User: What is the target, and where does the binder sit?

Model: The target is CheW, a chemotaxis protein from Bacillota. The site spans its N-terminal helix and nearby strands and loops, which a three-helix minibinder contacts mostly through its second and third helices.

User: Here are the starting sequences.

Target: MSENTALATVMATDDLSNRFLTFAIEDTIYGISLVNVLEIIGIQSITAVPNIPSHVKGLINLRGKVVPVIDTRLKMNKSERPYDDLTCIIVIDIQDMHIGLIVDSVSEVISVDLNKAAVPPKTYVQENQFLSSVVQRENHTVLNIDLEKFLATDLRPY

Binder: SSDEEMNELMHSNSKFPPGSLQYIAGQVLLHRLRRKARRGEFTAEDEDVLARLLVVLGFSEENARRMMEVLGLTAEQRRRVVRLFRRYYREAQ

Predicted complex (target, then binder):
């Protein structure tokens, strides 16, 4: 995405309907609905918490609010990697909880006509039951995530 | 860290709230511009984009200068962006 195209998005007056934040995990681009996104921050100190799943890396302090953070690679059963200056935490609001998703990098905000979005191929669905749709872009494919499905076990009480 | 300072400047100075399209898209653009600055790939087009972004987000000149420093722009780049920022700020009045 060119910087002028990104600037046009900042200047837009449309609401969040059909808008997605895209991010990278390994060589794959995923999307999540902008209705759930509060902010994007860089990686910061994470306070480890005992006796929690390995994909839950711990807690961050965001302006006095304690926010649990999930390593998206580990949640997807992929290999963990060291965090770097491209690593971001996407802070989302879902079911009145704030959760940070650690991603390899953020890419762009896109508009998706969900009436024209492709259904994920059955092979993808079998291996990635959290996908809601697939969008073909000029140079890549975006795999949209159903956050409720993706985080189902993380949102349940103990 | 400079990432943390960039985020706090955005949070403290943006006229758009977290969760809004403009806030999130602005953050995506700032992250891209910072990456270009760190790699020495910051062009005149990027200078123009940054100036317009900071005006749209509602930054004062003082805080826009602070953001330019946090992004790692050179003194020459900052002077050019400030000039553009002042122009666009007046046009937006």
């Amino acid at each position: 995405m060119s910087e002028n195209t990104a600037l046009a998005t900042v200047m837009a007056t449309d609401d969040l309907s059909n808008r997605f934040l895209t991010f990278a995990i390994e060589d794959t681009i995923y999307g999540i609905s902008l209705v759930n996104v509060l902010e994007i921050i860089g990686i910061q100190s994470i306070t480890a918490v005992p006796n929690i799943p390995s994909h839950v890396k711990g807690l961050i302090n965001l302006r006095g609010k304690v926010v649990p953070v999930i390593d998206t690679r580990l949640k997807m059963n992929k290999s963990e990697r060291p965090y770097d200056d491209l690593t971001c935490i996407i802070v989302i609001d879902i079911q009145d909880m704030h959760i940070g998703l650690i991603v390899d990098s953020v890419s762009e905000v896109i508009s998706v006509d969900l009436n024209k979005a492709a259904v994920p191929p059955k092979t993808y669905v079998q291996e990635n039951q959290f996908l809601s749709s697939v969008v073909q872009r000029e140079n890549h494919t975006v795999l949209n995530i159903d956050l409720e499905k993706f985080l189902a076990t993380d949102l349940r009480p103990y | 860290s400079s990432d943390e300072e960039m985020n706090e400047l955005m949070h403290s100075n943006s006229k758009f709230p977290p969760g809004s399209l403009q806030y999130i898209a602005g953050q995506v653009l700032l992250h891209r511009l910072r990456r270009k600055a760190r790699r020495g790939e910051f062009t005149a087009e990027d200078e123009d984009v940054l100036a317009r972004l900071l005006v749209v987000l509602g930054f004062s000149e003082e805080n826009a200068r602070r953001m330019m420093e946090v992004l790692g722009l050179t003194a020459e780049q900052r002077r050019r962006v400030v000039r553009l920022f002042r122009r666009y700020y007046r046009e937006a009045q």

Is any of this measured?

Model: No, every structure, and every gain, loss or tie, is a computational estimate. Each variant is compared with the working design, the best so far, and all substitutions are in the binder.

User: What is the expected effect of Arg38Lys on binding?

Model: Essentially none is expected, so the starting sequence remains the working design. In helix 2, lysine keeps arginine's salt bridge with target Asp85, suggesting that either positive side chain serves.

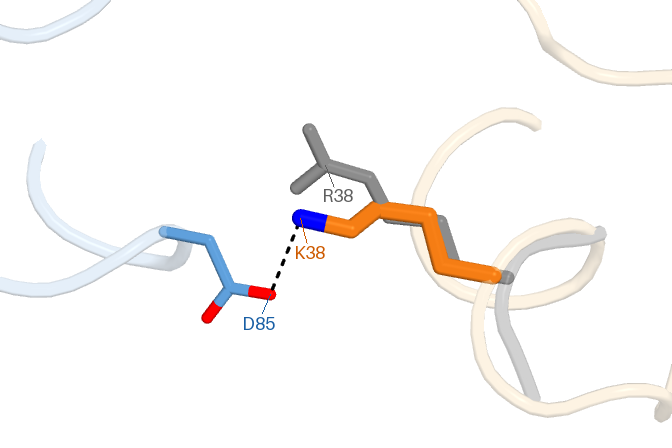
Arg38Lys beside target Asp85, with the old side chain gray, the new one orange and target residues blue. In every panel, a dashed line is a polar contact in that particular model; the text follows the consensus of the predictions, so the two can differ.

User: In which direction does Arg35His push binding?

Model: The prediction stays about level, and arginine stays. Both residues rest against target Leu86 from helix 2. Binder Val28 and Arg32 lose some packing, apparently at little cost.

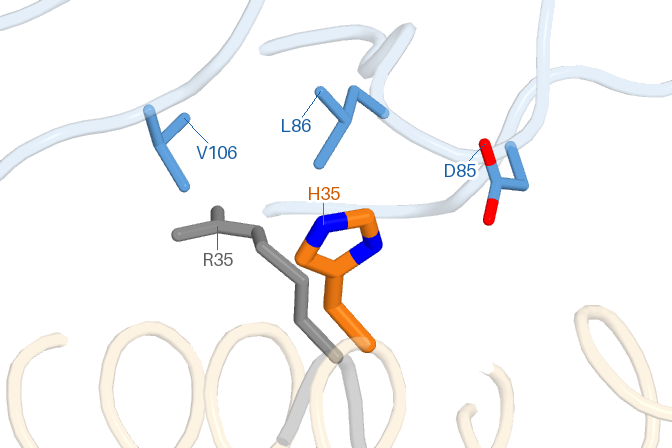
Arg35His with target Asp85, Leu86 and Val106.

User: Do Glu8Arg, His11Ser and His31Phe together strengthen or weaken the complex?

Model: They strengthen the modelled complex, and this becomes the working design. In helix 1, Arg8 gives up glutamate's salt bridge with target Arg63, while Ser11 touches Arg63 without histidine's hydrogen bond. In helix 2, Phe31 keeps histidine's contacts with target Ile40, Cys88 and Val106 and also reaches Ile41 and Gly42. A nonpolar ring plausibly suits that hydrophobic patch, but this variant alone cannot assign credit.

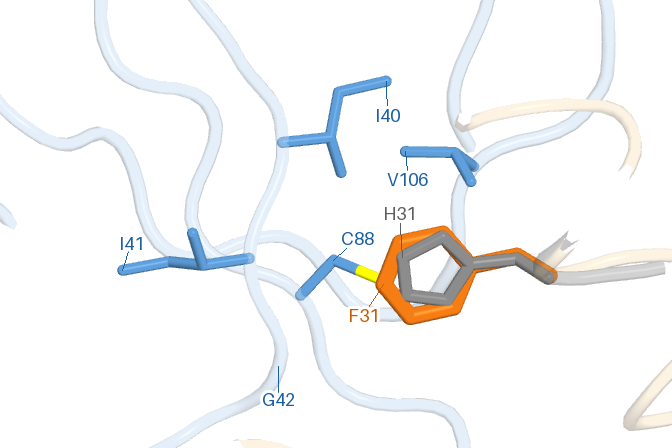
His31Phe with target Ile40, Ile41, Gly42, Cys88 and Val106.

User: What should Arg52Leu do to binding?

Model: It is expected to diminish binding greatly and is discarded. Leucine, like arginine, lies against target Leu7 from helix 3, so the local contact explains little. Farther off, binder Arg32 and Arg35 lose hydrogen bonds to the target backbone.

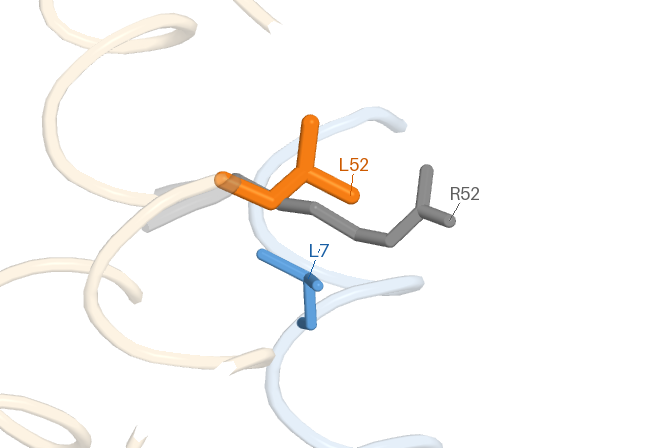
Arg52Leu beside target Leu7.

User: Which way does Leu57Asp move binding?

Model: Sharply downward in the prediction, so leucine stays. Either residue only grazes target Val10, but neighboring binder Leu53 loses target Leu7. A charge among helix 3's hydrophobic residues may disturb their packing.

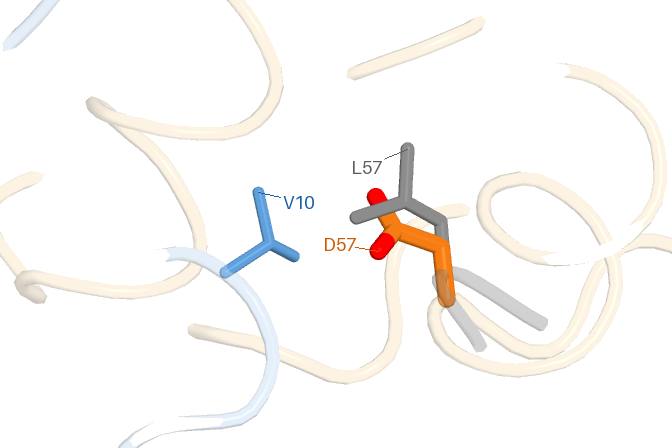
Leu57Asp near target Val10.

User: Does Ser11His make the complex stronger or weaker?

Model: Stronger, by prediction, and it joins Arg8 and Phe31 in the working design. Serine only touches target Arg63, whereas the restored histidine also hydrogen-bonds to it, probably thanks to its longer reach.

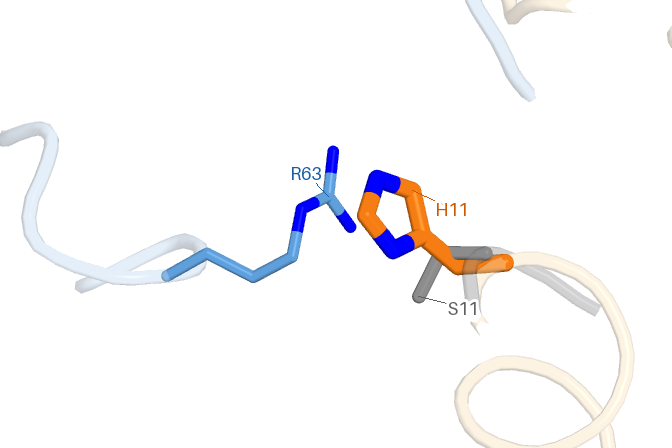
Ser11His beside target Arg63.

User: What effect is expected from Asp46Arg?

Model: A large loss of binding is expected, so aspartate stays. In helix 3, it sits near the like charge of target Glu3, and arginine replaces that repulsion with a salt bridge. However, binder Lys36 loses its own bridge to Glu3, and binder Arg32 its hydrogen bond to target Ser107. The newcomer may compete with an established charge network.

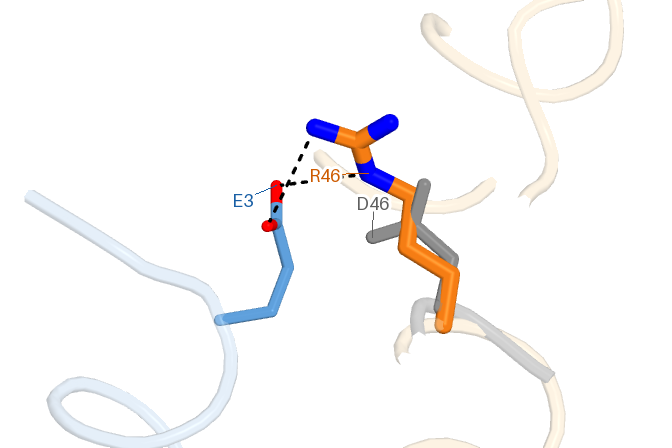
Asp46Arg beside target Glu3.

User: Where do Phe31His, Arg35His and Val56Ile push binding?

Model: Far downward in the model, and none is kept. His31 holds only target Ile40, giving up Ile41, Cys88 and Val106. His35 still meets target Leu86, and Ile56, in helix 3, still meets target Met11. Position 31 is the likeliest cause, though it is not isolated here.

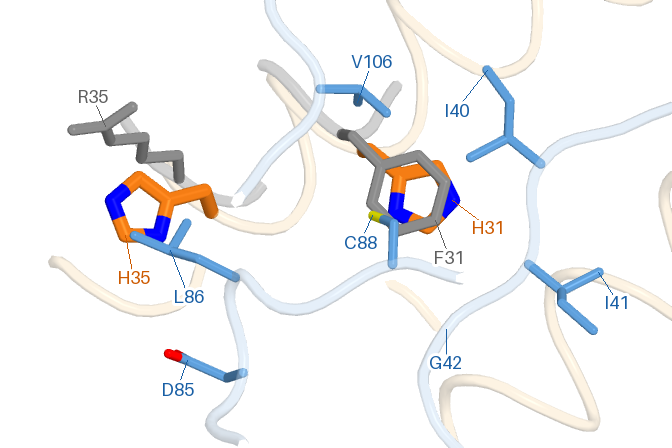
Phe31His and Arg35His with target Ile40, Ile41, Asp85, Leu86, Cys88 and Val106.

User: Do Leu21Ile, Leu33Arg and Leu53Phe strengthen or weaken the complex?

Model: They greatly weaken the predicted complex and are dropped. In helix 2, Ile21 adds target Leu34 to its Leu16 and Arg19 contacts, and Arg33 forms a salt bridge with target Glu3, which leucine only brushed. In helix 3, Phe53 keeps target Leu7 but loses Val10. Binder Ala25 and Leu29 also lose contacts with that target helix, suggesting a poorer fit that cannot be pinned on one substitution.

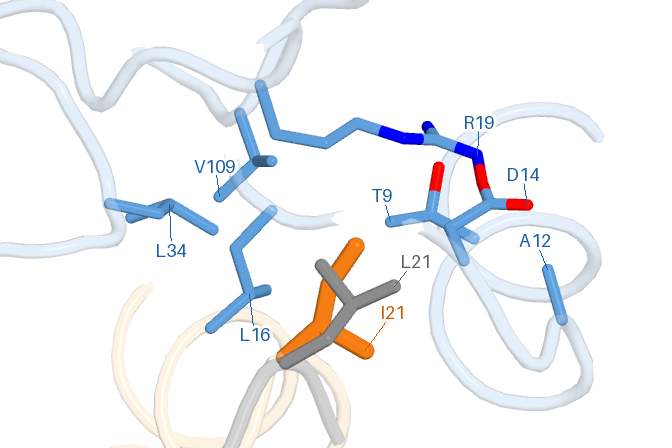
Leu21Ile with target residues including Leu16, Arg19 and Leu34.

User: What is the expected effect of Phe31His alone?

Model: It is expected to diminish binding greatly, so phenylalanine stays. Histidine loses target Ile41 and merely skims Ile40, Cys88 and Val106. This isolates position 31 and suggests that the patch prefers the larger, less polar ring.

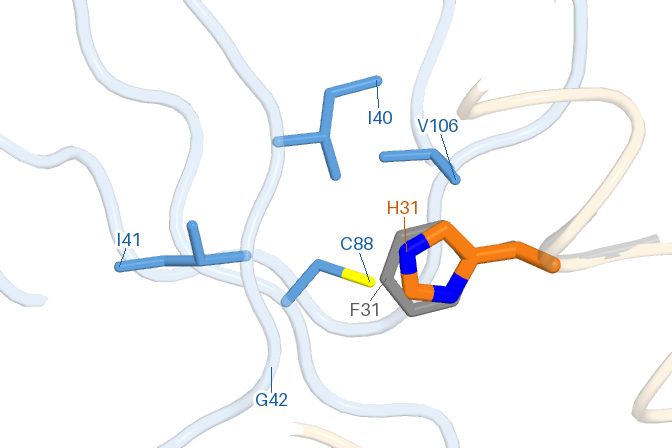
Phe31His with target Ile40, Ile41, Gly42, Cys88 and Val106.

User: In which direction do Ser1Asp, Ala25Leu and Leu29Met take binding?

Model: Steeply downward, as computed, and none carries forward. The previously free N-terminal position just brushes target Ile43. In helix 2, Leu25 adds target Val109 to alanine's Thr9 and Val10, while Met29 keeps target Ala6 but loses Glu3 and Leu7. Binder Arg32 also loses target Met1 and Glu3, so helix 2 may sit less snugly.

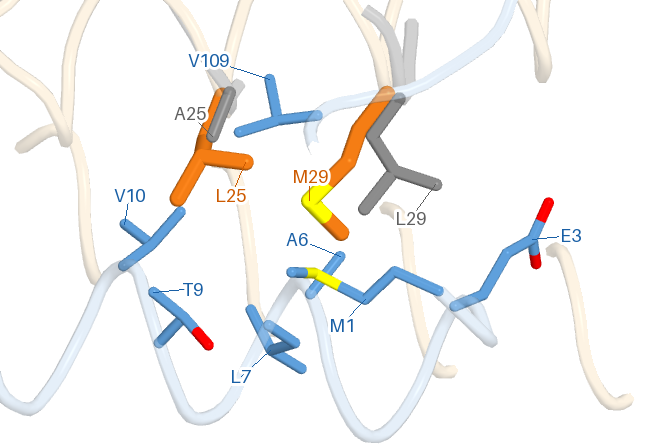
Ala25Leu and Leu29Met with target Glu3, Ala6, Leu7, Thr9, Val10 and Val109.

User: Does Ala25Leu by itself strengthen or weaken the complex?

Model: It greatly weakens the modelled complex, and alanine stays. Leucine keeps target Val10 and reaches Val109 but loses Thr9, while binder Gln22 loses its hydrogen bond to the backbone of target Ala12. The extra bulk probably prevents a close approach.

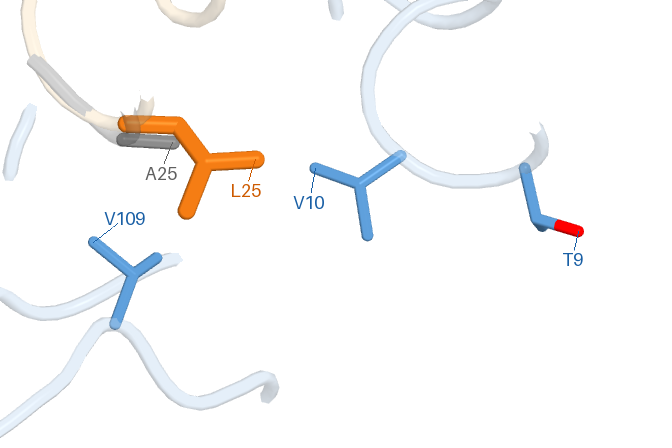
Ala25Leu with target Thr9, Val10 and Val109.

User: How is Arg52His expected to affect binding?

Model: It is expected to reduce binding and is set aside. Contact with target Leu7 persists, but binder Arg32 and Arg38 lose their salt bridges to target Glu3 and Asp85. Since leucine also falls short, arginine's length or charge may matter, though the contacts do not show how.

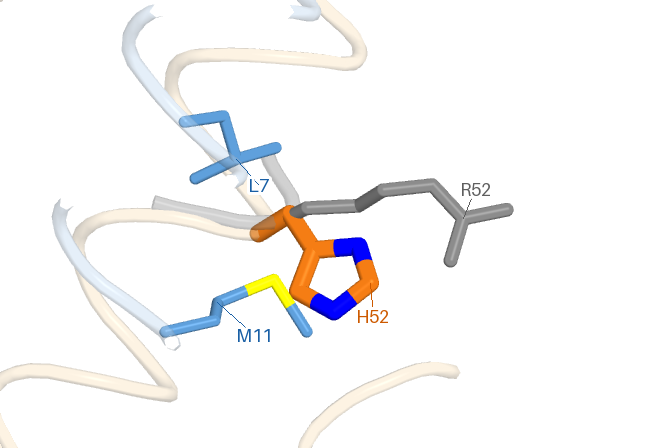
Arg52His with target Leu7 and Met11.

User: Which way does Glu45Arg push binding?

Model: Downward in the prediction, so glutamate stays. From helix 3, it touches and hydrogen-bonds to target Asn4, whereas arginine finds no lasting partner. Asparagine's amide can donate a hydrogen bond to a carboxylate, which may explain the preference.

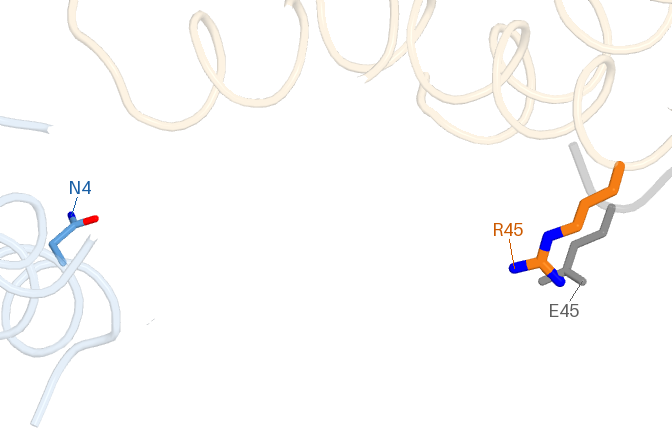
Glu45Arg beside target Asn4.

User: Do Gln22His, Val49Leu and Leu53Ile strengthen or weaken the complex?

Model: They are predicted to weaken it greatly and are discarded. In the working design, Gln22 meets target Val10 and the Ala12 backbone, Val49 meets target Glu3, Asn4 and Leu7, and Leu53 meets target Leu7 and Val10. The variant cannot be placed reliably, so its contacts are unknown. Reshaping several residues facing one helix may spoil the fit.

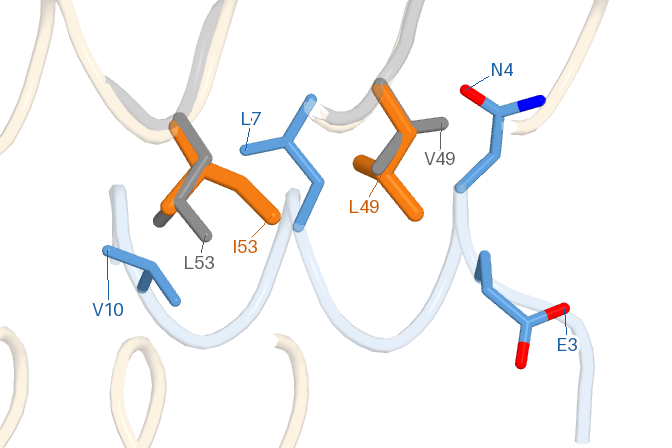
Val49Leu and Leu53Ile laid onto the earlier design's pose, with target Glu3, Asn4, Leu7 and Val10.

User: What is the expected effect of Ser20Pro, Gln22Met and Phe31Ala?

Model: Much weaker binding is expected, and the working design stands. Again there is no trustworthy placement. Loop residue Ser20 has no stable target contact to lose, but methionine lacks Gln22's hydrogen-bonding amide, and alanine removes the ring covering the target's Ile40 patch. Their separate shares are unknown.

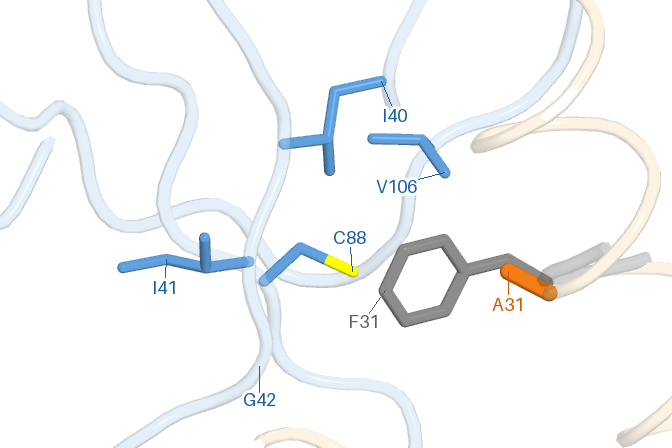
Phe31Ala laid onto the earlier design's pose, with target Ile40, Ile41, Gly42, Cys88 and Val106.

User: Which design is best overall?

Model: The one carrying Glu8Arg and His31Phe, with His11 restored. It is predicted to bind far better than the start, with a confidently modelled interface. Arg8 makes no steady target contact, and its contribution is never isolated.

Final binder: SSDEEMNRLMHSNSKFPPGSLQYIAGQVLLFRLRRKARRGEFTAEDEDVLARLLVVLGFSEENARRMMEVLGLTAEQRRRVVRLFRRYYREAQ

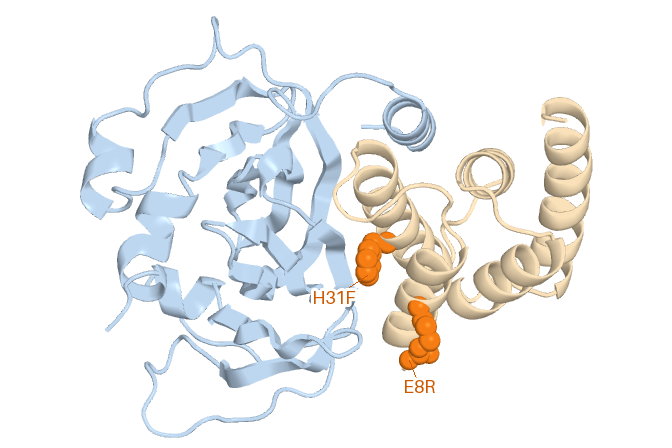
The final complex, target pale blue and binder pale orange, with Glu8Arg and His31Phe as orange spheres.

User: What does this target want from a binder?

Model: The predictions favor phenylalanine at binder position 31, against target Ile40, Ile41, Cys88 and Val106, and a small residue at 25, against target Thr9 and Val10. Binder Leu29, Val49 and Leu53 supply hydrophobic packing along the target's N-terminal helix, with Leu57 and Arg52 also preferred nearby.

Among polar contacts, they favor binder His11 for target Arg63 and binder Glu45 for target Asn4. Binder Arg32 and Lys36 pair with target Glu3, and arginine or lysine at 38 pairs with target Asp85.

They disfavor bulk at 25, histidine at 31, aspartate at 57, and arginine at 45 or 46. A new salt bridge or extra contact can accompany weaker predicted binding when established contacts are lost.